User: The target is the transcription elongation factor GreA/GreB C-terminal domain-containing protein from Candidatus Wildermuthbacteria, and the binder is a nanobody, with each chain numbered straight through from its first residue.
Target sequence: MEKVDNYTQNQSPVVDIGVKIEIEVNGEPQIWEIVGPGKSDILNGKISCTAPLIQCLLGRKRGEVVDSRIVGRSIKVTIRDILFSSGNMD
Starting nanobody, the first template: QVQLVESGGGLVQAGGSLRLSCAASGSSLRFYVMGWYRQAPGKERELVAAIDSAGVVIYYADSVKGRFTISRDNAKNTVYLQMNSLKPEDTAVYYCAASRLGSPTIYWGQGTQVTVSS

Predicted structure:
Amino acid sequence: MEKVDNYTQNQSPVVDIGVKIEIEVNGEPQIWEIVGPGKSDILNGKISCTAPLIQCLLGRKRGEVVDSRIVGRSIKVTIRDILFSSGNMD
Amino acid sequence: QVQLVESGGGLVQAGGSLRLSCAASGSSLRFYVMGWYRQAPGKERELVAAIDSAGVVIYYADSVKGRFTISRDNAKNTVYLQMNSLKPEDTAVYYCAASRLGSPTIYWGQGTQVTVSS
């Protein structure tokens, strides 16, 4: 079968370019679509893969908790869900 | 419904500094991603800086990195843009914007003019 989503990504997706993540940052919910370098559109919920928050999450899976230090602050990030972006759809 | 009012724009010599403020009313900014956009004549509006509700996602356009600093003060329901080492290329109308992630709506201020003379 040639459908990529059924075979590879949808059953065990990881944080990567092209997914939407639902996370908690120090307990506050956030929703981001991860895009490539230079393609951020923060107020529309599109964050570059180069952003420090995303860098500490790349490759991680739903349910993981990551402790990181960003801009001199200790943060705890919980990955609640990882969804493929529906960028073709509005 | 959030209303945004910018202030702090003006005329400044190259190399100088300005601090823009964006005061919000009608709703708390606590859950909002905040941004500063700018638009120079004949150019498209561009995102200059943004800060998430938690203060840990901070974005700067390459052209302003190291010179501009975005910050927020929840007690004053206000977002700031500190602009240092200003260049004539920074001349634009600067707009404050607010967005709640997961919503398609972006709220815009009326804009404040920044003019940097050589």
């Amino acid at each position: 079968m040639e459908k990529v989503d059924n075979y590879t990504q949808n059953q065990s997706p990881v944080v990567d370019i092209g997914v939407k993540i639902e996370i908690e940052v120090n307990g506050e919910p956030q929703i981001w679509e991860i895009v490539g370098p230079g393609k951020s559109d923060i107020l529309n919920g599109k964050i570059s893969c180069t952003a420090p928050l995303i860098q500490c999450l790349l490759g991680r899976k739903r349910g993981e908790v990551v402790d990181s230090r960003i801009v001199g602050r200790s943060i705890k990030v919980t990955i609640r869900d990882i969804l493929f972006s529906s960028g073709n759809m509005d | 419904q959030v209303q945004l009012v910018e202030s702090g724009g003006g005329l400044v010599q190259a190399g100088g500094s300005l601090r823009l403020s964006c005061a919000a009313s009608g709703s708390s900014l606590r859950f909002y991603v905040m941004g500063w956009y700018r638009q120079a004549p004949g150019k498209e509006r561009e995102l200059v800086a943004a800060i998430d509700s938690a203060g840990v996602v901070i974005y700067y356009a390459d052209s302003v990195k190291g010179r501009f600093t975005i910050s927020r003060d929840n007690a004053k329901n206000t977002v700031y843009l500190q602009m240092n080492s200003l260049k004539p290329e920074d001349t634009a109308v600067y707009y404050c914007a607010a967005s709640r992630l997961g919503s398609p709506t972006i709220y815009w201020g009326q804009g404040t003019q920044v003019t940097v003379s050589s």
Everything here is computed, not measured: a structure prediction model supplies the poses, and its interface score, not an assay, labels each mutation. First variant: G55Y in CDR2, Y59G just after it, and A98P and S99Y in CDR3. How does it do?

Advisor: It is predicted to be strongly harmful, so the template stays as it is. In the template, the side chain of the binder's Ser99 hydrogen-bonds to the backbone of the target's Leu43 and packs against that residue. Gly55, Tyr59 and Ala98 make only glancing contacts. With all four mutations, the model no longer settles on a binding pose. Tyr99 is much bulkier than serine and may not fit so close to Leu43, but four changes at once leave the cause open.

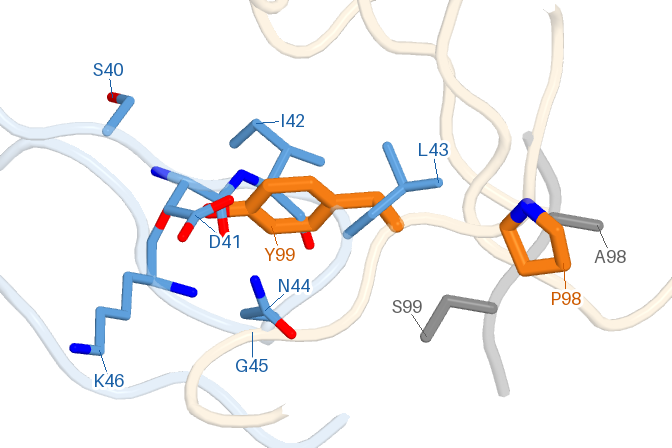
S99Y and A98P laid onto the earlier design's pose near target residues Ile42, Leu43 and Asn44, with old side chains gray, new ones orange and the target blue. The close-ups each come from a single predicted structure, whose polar contacts are dashed; the text follows the consensus of the predictions, so the two can differ.

User: What about I58S, a single mutation in CDR2?

Advisor: This variant is far inferior by the score and is not carried forward. Ile58 packs on the target's Val71, in a loop beside the strands. With serine there, the predicted pose is lost. Serine is small and polar, so it probably offers too little greasy surface to cover Val71.

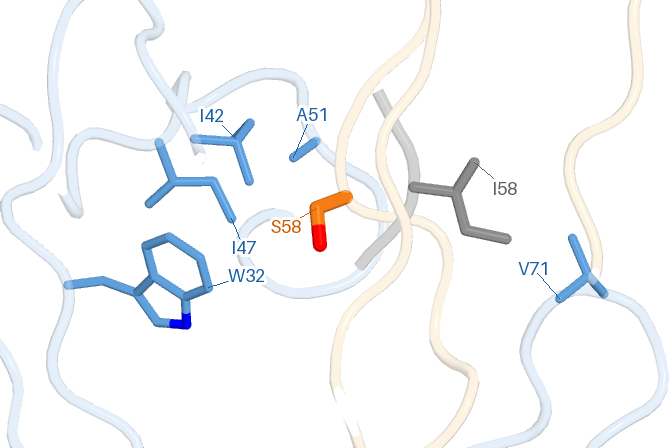
I58S near target residues Ile42 and Val71.

User: And A50L, also in CDR2?

Advisor: Predicted to be harmful, again by a wide margin. The template keeps Ala50, whose small side chain packs on the target's Ile42. Leucine is just as nonpolar, yet the model finds no dependable pose with it. Since the polarity hardly changes, size is the likelier problem: the extra bulk may crowd a close contact.

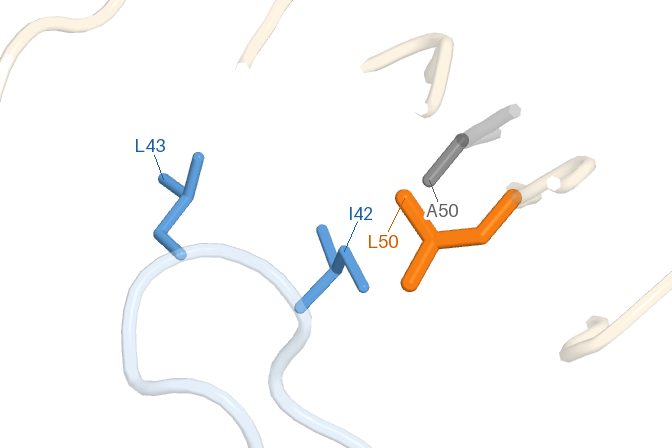
A50L beside target residues Ile42 and Leu43.

User: Next, V33H in CDR1.

Advisor: This one is far superior by the score, and His33 becomes part of the template. Val33 packs on the target's Ile42 and Leu43. His33 keeps Ile42 but exchanges Leu43 for Trp32, a strand residue. Around it, the binder's Ser53 gains a hydrogen bond to Gln30, Val57 shifts from Trp32 to Ile42, and Leu101 moves from Trp32 to Pro29. Ile58 gives up its packing on Val71. An aromatic, partly polar ring probably suits the space beside Trp32 better than valine does.

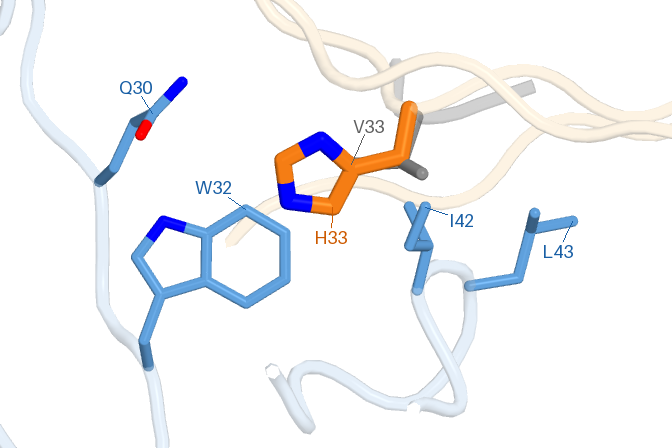
V33H with target residues Gln30, Trp32, Ile42 and Leu43.

User: On the template with His33, how does D52G plus Y59P fare?

Advisor: The pair is predicted to be strongly harmful, and the template is unchanged. Asp52, in CDR2, hydrogen-bonds to the target's Gln30 and packs on Trp32, while Tyr59 only grazes Ile42. The variant has no reliable pose. Glycine has no side chain with which to replace the aspartate's contacts, though proline at 59 could also be to blame.

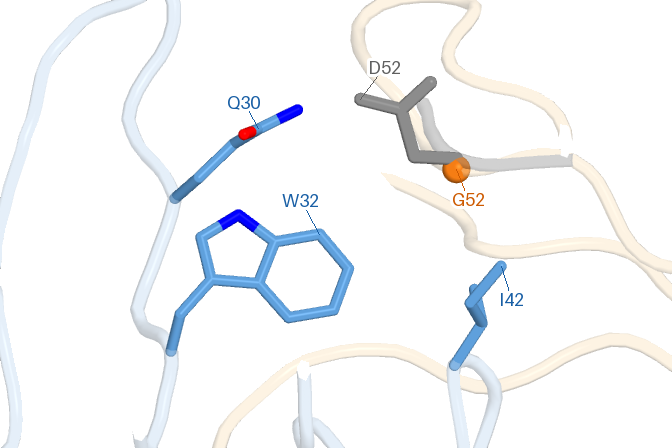
D52G laid onto the earlier design's pose, with target residues Gln30, Trp32 and Ile42.

User: What does S99R do in CDR3?

Advisor: It is inferior by the score, plainly but not drastically, so Ser99 stays. Arg99 keeps both the hydrogen bond to the backbone of the target's Leu43 and the packing on that residue, and it adds a hydrogen bond to Asn44. The one listed loss is nearby: the binder's Ile106 no longer packs on Leu43. Perhaps the long arginine takes up room that Ile106 was using, in which case the new bond doesn't repay the cost.

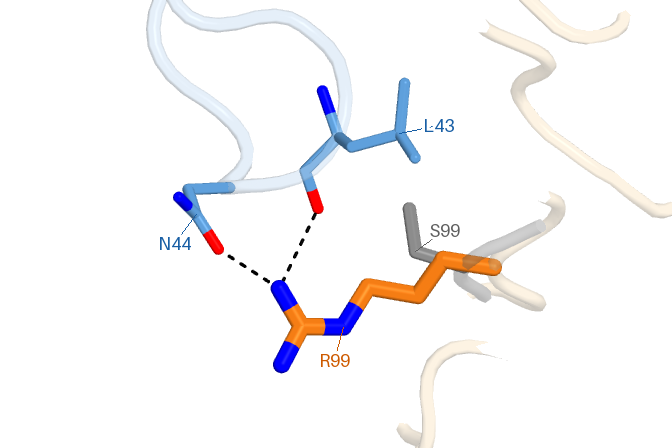
S99R with target residues Leu43 and Asn44.

User: And D52G by itself?

Advisor: Alone, it is still far inferior by the score, and Asp52 remains in the template. The hydrogen bond to the target's Gln30 and the packing on Trp32 have nothing to replace them, and the model can't place the binder with confidence. This shows that the loss of Asp52 is enough to undo the predicted interface without any change at Tyr59.

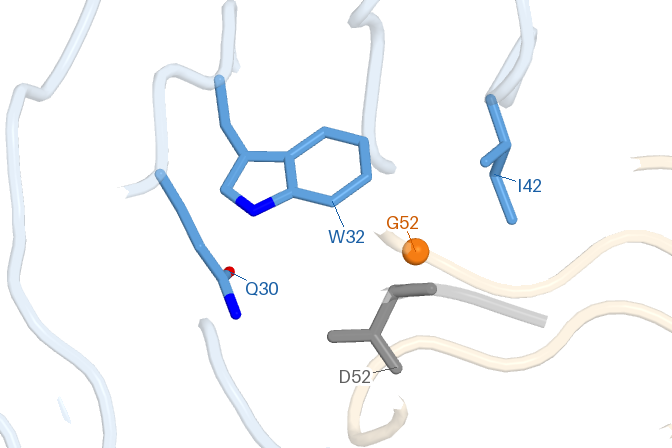
D52G with target residues Gln30, Trp32 and Ile42.

User: Now four together: R30K and H33M in CDR1, A54Q in CDR2 and L101E in CDR3.

Advisor: The group is predicted to be strongly harmful and is dropped. It touches several working contacts. Arg30 forms a salt bridge with the target's Glu28, His33 packs on Trp32 and Ile42, Ala54 packs on Val25 and hydrogen-bonds through its backbone to Arg73, and Leu101 packs on Pro29 and Ile31. No trustworthy pose remains. Putting a charged glutamate against Pro29 and Ile31 looks like the poorest chemical match, but the four effects can't be separated.

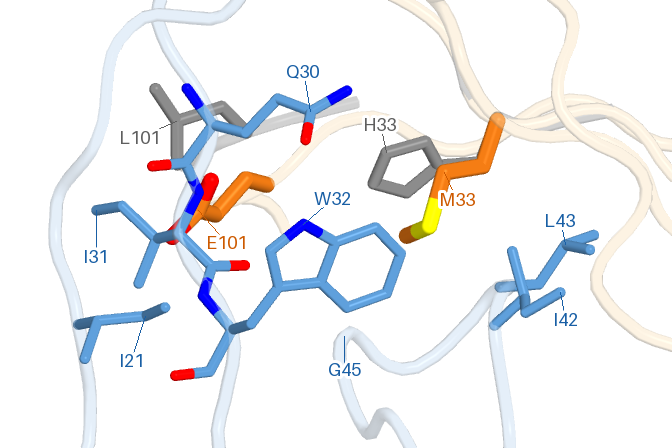
H33M and L101E laid onto the earlier design's pose, with target residues Ile31, Trp32 and Ile42.

User: H33I with S99K?

Advisor: By the score, this pair is far inferior, and the template keeps His33 and Ser99. The histidine's packing on the target's Trp32 and Ile42 and the serine's bond to the backbone of Leu43 both disappear along with the confident pose. Isoleucine is greasy but not aromatic, so it may be a poor stand-in beside Trp32. The lysine can't be cleared on this evidence.

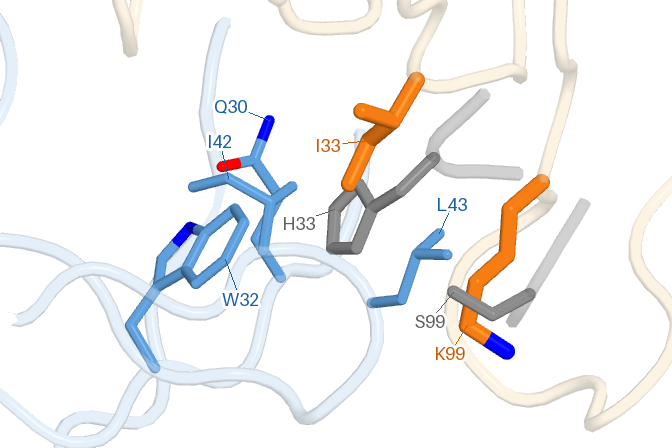
H33I and S99K with target residues Trp32, Ile42 and Leu43.

User: H33E with L101D?

Advisor: Predicted to be roughly neutral, so there is no reason to replace the template. The level score hides a large change, because the binder sits in a different pose. Glu33 now packs on the target's Ile70 and Val71 and hydrogen-bonds to the backbone of Val71. Asp101 comes near only Pro52, whereas Leu101 had packed on Pro29 and Ile31. Two acids probably suit the original greasy and aromatic surroundings badly, so this result says little about the template's own binding mode.

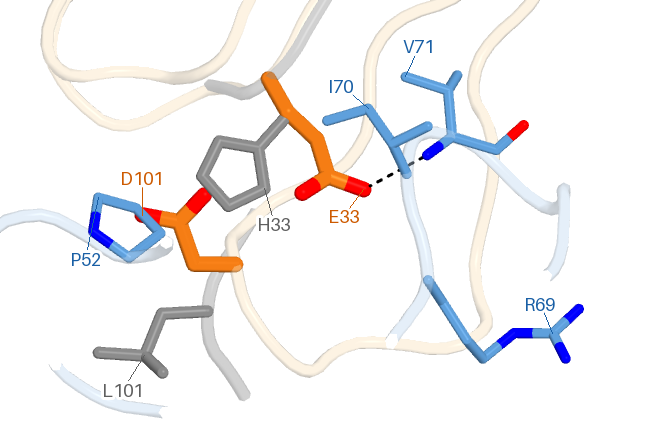
H33E and L101D in the new pose, with the old binder laid onto it, near target residues Pro52, Ile70 and Val71.

User: Then M34I in CDR1 with I51L, S53L and G55N in CDR2.

Advisor: The combination is far inferior by the score, and none of it is kept. Positions 34 and 51 make the same faint contacts as before. Ser53 loses its hydrogen bond to the target's Gln30, because Leu53 can only brush past Glu28, Pro29 and Gln30. Asn55 gains a backbone hydrogen bond to Arg73, while the binder's Val56 stops packing on Ile70. A nonpolar leucine can't replace the serine's hydrogen bond, which may be part of the cost, but the listed contacts don't fully explain so large a drop.

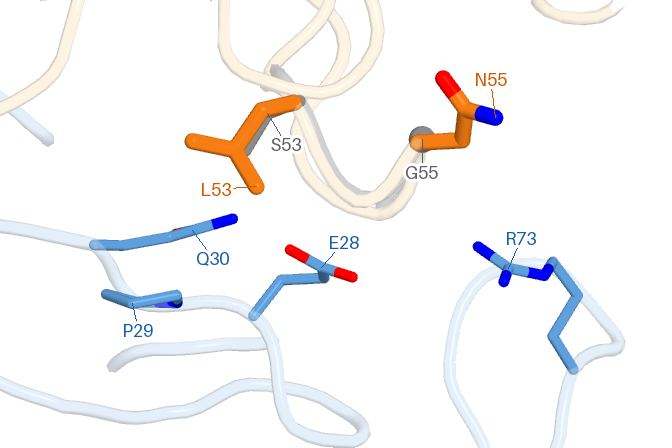
S53L and G55N with target residues Glu28, Pro29, Gln30 and Arg73.

User: D52S, G55L, A98N and L101P?

Advisor: Strongly harmful, according to the prediction, and the template holds. Asp52 and Leu101 carry the main contacts here: the first with the target's Gln30 and Trp32, the second with Pro29 and Ile31. Gly55 and Ala98 contribute little. The model finds no firm pose for the variant. Serine is polar but shorter than aspartate and uncharged, so it may not do the same job. Since D52G fails alone, position 52 is a plausible contributor, though not a proven one.

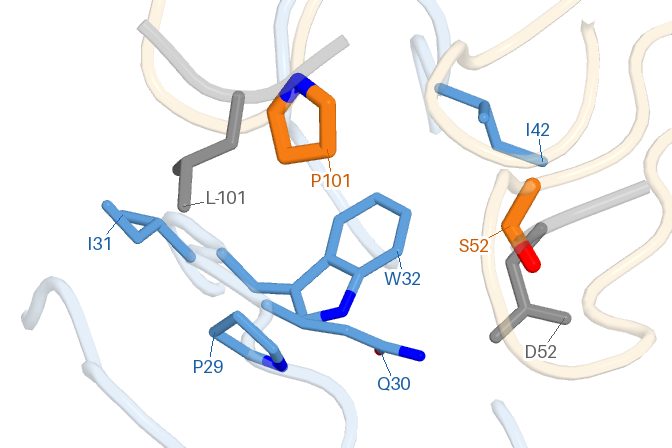
D52S and L101P with target residues Pro29, Gln30, Ile31 and Trp32.

User: Two in CDR3: L101I and I106Y.

Advisor: This pair is superior by the score, a clear gain, and both mutations join the template. Ile101 still packs on the target's Ile31 and swaps Pro29 for Gln30. Tyr106 keeps the packing on Leu43, and it also packs on Asn44 and hydrogen-bonds to it. Tyrosine offers both a ring for the greasy neighbor and a hydroxyl for the polar one, which probably helps. Neither mutation is tested alone, so the credit is shared.

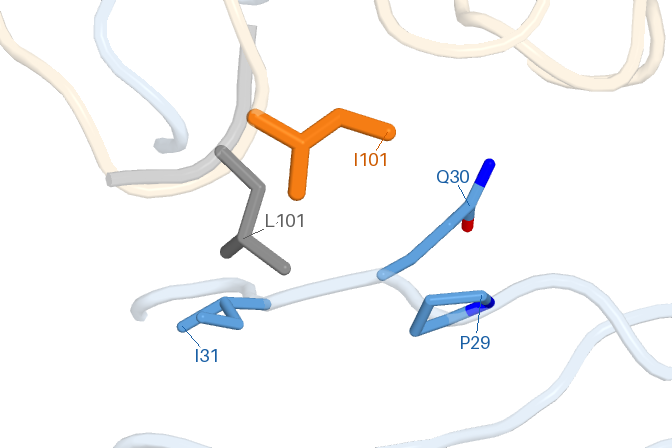
L101I with target residues Pro29, Gln30 and Ile31.

User: With Ile101 and Tyr106 in place, what about V57W in CDR2 plus Y106R?

Advisor: It is predicted to be harmful by a large margin, even though it gains contacts. Trp57 reaches the target's Ile23, Val25, Trp32, Ile47, Leu53 and Ile54 and hydrogen-bonds to Gln30. Arg106 forms a salt bridge with Asp41 and keeps its hydrogen bond to Asn44. On the other side, His33 loses Leu43, Ala54 loses its backbone bond to Arg73, and Ile101 loses Gln30. The contacts don't account for the size of the drop. The template keeps Val57 and Tyr106.

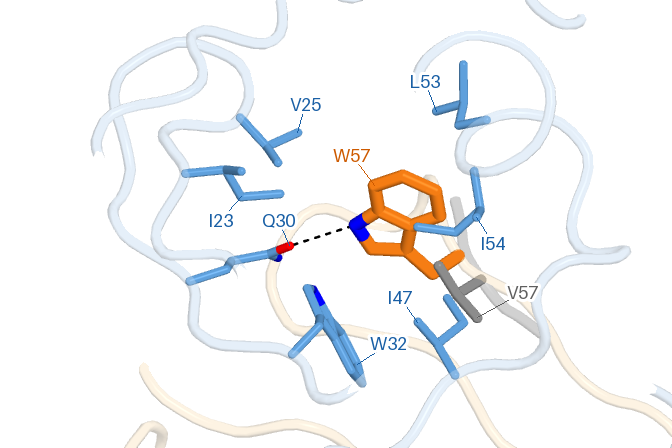
V57W with target residues Ile23, Val25, Gln30, Trp32, Ile47, Leu53 and Ile54.

User: S99K on its own?

Advisor: Harmless, with a score about level with the template, which therefore keeps Ser99. Lys99 gives up the serine's hydrogen bond to the backbone of the target's Leu43 but still packs on that residue, and it gains a hydrogen bond to Asn44. Tyr106 loses its packing on Asn44. The gains and losses seem to balance. Lysine is thus tolerated here, which casts more suspicion on H33I in the earlier failed pair, although the template has changed since then.

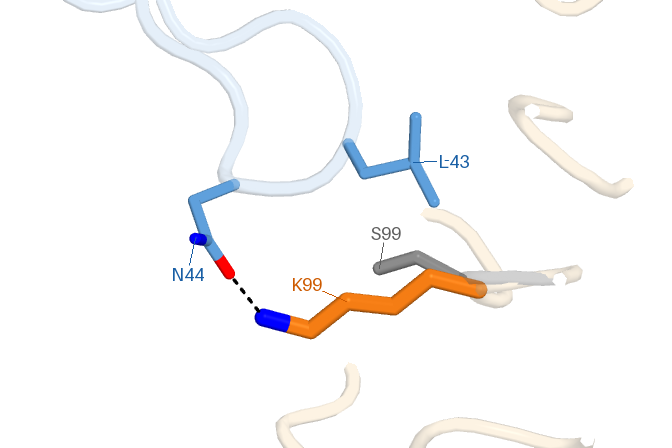
S99K with target residues Leu43 and Asn44.

User: H33V, Y59M, S99F and Y106L together?

Advisor: Far inferior by the score, so all four are left out. His33 now packs on the target's Trp32, Ile42 and Leu43, Ser99 bonds to the backbone of Leu43, and Tyr106 both packs on and hydrogen-bonds to Asn44. The replacements are all nonpolar, so their side chains can't make those hydrogen bonds, and the confident pose is gone. That loss of polarity probably matters, but no single mutation can be blamed.

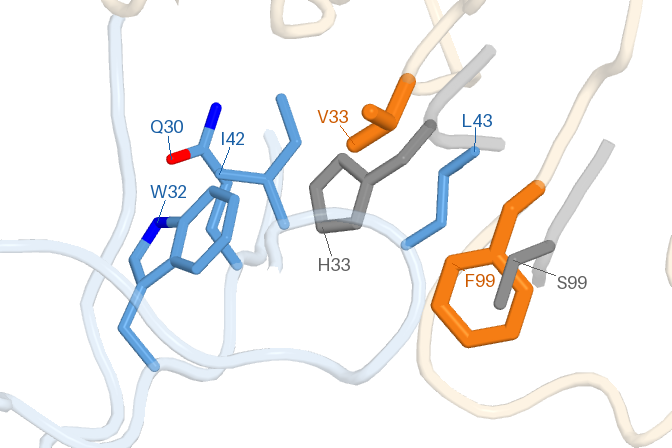
H33V and S99F with target residues Gln30, Trp32, Ile42 and Leu43.

User: L29I in CDR1, A54V and I58M in CDR2, and S99K in CDR3?

Advisor: Predicted to be helpful, by a clear step, and all four enter the template. Val54 keeps the packing on the target's Val25 and the backbone hydrogen bond to Arg73, and it adds packing on Glu28. Met58 lightly touches Val71 as well as Ile42. Lys99 packs on Leu43 and Asn44 and hydrogen-bonds to Asn44, while Tyr106 loses its packing there. Position 29 has no steady contact with the target before or after. Since S99K alone is neutral, the gain probably needs at least one of the others. The larger nonpolar surface of Val54 is a reasonable candidate, but it isn't isolated.

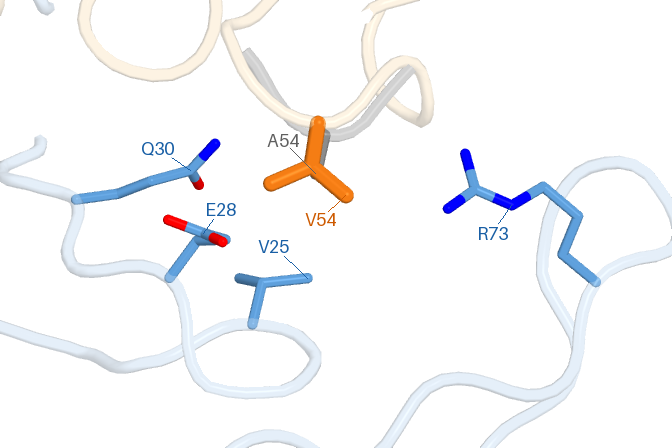
A54V with target residues Val25, Glu28, Gln30 and Arg73.

User: And M58T on that template?

Advisor: No real change by the score, so Met58 stays. Thr58 still grazes the target's Ile42 but loses the light touch on Val71. Both contacts are weak to begin with, which probably explains why the swap costs so little.

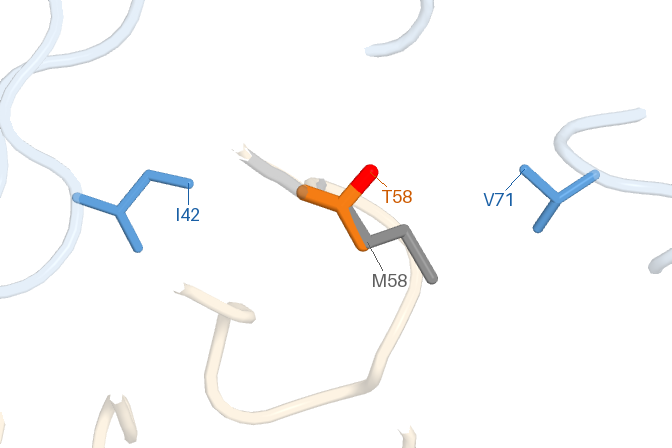
M58T with target residues Ile42 and Val71.

User: Which design is the overall best, then?

Advisor: It is the template with Met58, far superior to the starting nanobody by the score. It carries L29I, V33H, A54V, I58M, S99K, L101I and I106Y, and its interface is predicted with confidence. Whether it really binds is unknown.
Best design: QVQLVESGGGLVQAGGSLRLSCAASGSSIRFYHMGWYRQAPGKERELVAAIDSVGVVMYYADSVKGRFTISRDNAKNTVYLQMNSLKPEDTAVYYCAAKRIGSPTYYWGQGTQVTVSS

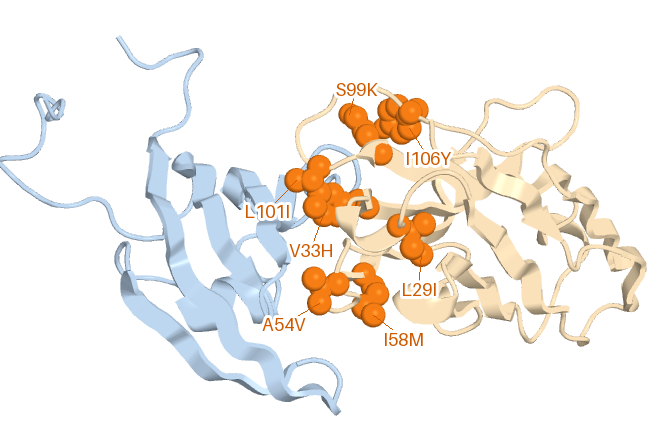
The whole predicted complex, with the target pale blue, the binder pale orange and the side chains that differ from the start shown as orange spheres.

User: What does this target want from a binder?

Advisor: The predictions favor a mostly greasy surface with a few well-placed polar contacts.

At position 33, they favor histidine, facing the target's Trp32, Ile42 and Leu43. Valine is inferior in the direct comparison, isoleucine and methionine appear only in failed groups, and glutamate holds level only in another pose.

In CDR2, keep Asp52 for Gln30 and Trp32: glycine fails there even alone. Keep Ala50 small against Ile42, as leucine fails. Ser53 also bonds to Gln30, and its one replacement, leucine, sits in a failed group. Valine at 54 belongs to a successful group, next to Val25 and Glu28. Val57 fills a greasy patch of Ile42, Ile47 and Leu53, and the larger tryptophan comes with a failure, though not alone. Position 58 depends on context: serine is harmful in the starting design, yet methionine and threonine score alike in the best one.

In CDR3, position 99 accepts serine or lysine near Leu43 and Asn44. Arginine is inferior there, and the bulky aromatics tried appear only in failed groups. Position 101 favors leucine or isoleucine beside Ile31; acids or proline there come with a lost or shifted pose. Tyrosine suits position 106, where it can pack on Leu43 and bond to Asn44, though its benefit is shared with L101I.

Above all, avoid giving up the Asp52 contacts or crowding Ala50. Don't judge a mutation by its number of contacts either: the tryptophan and arginine pair gains many and still scores far worse.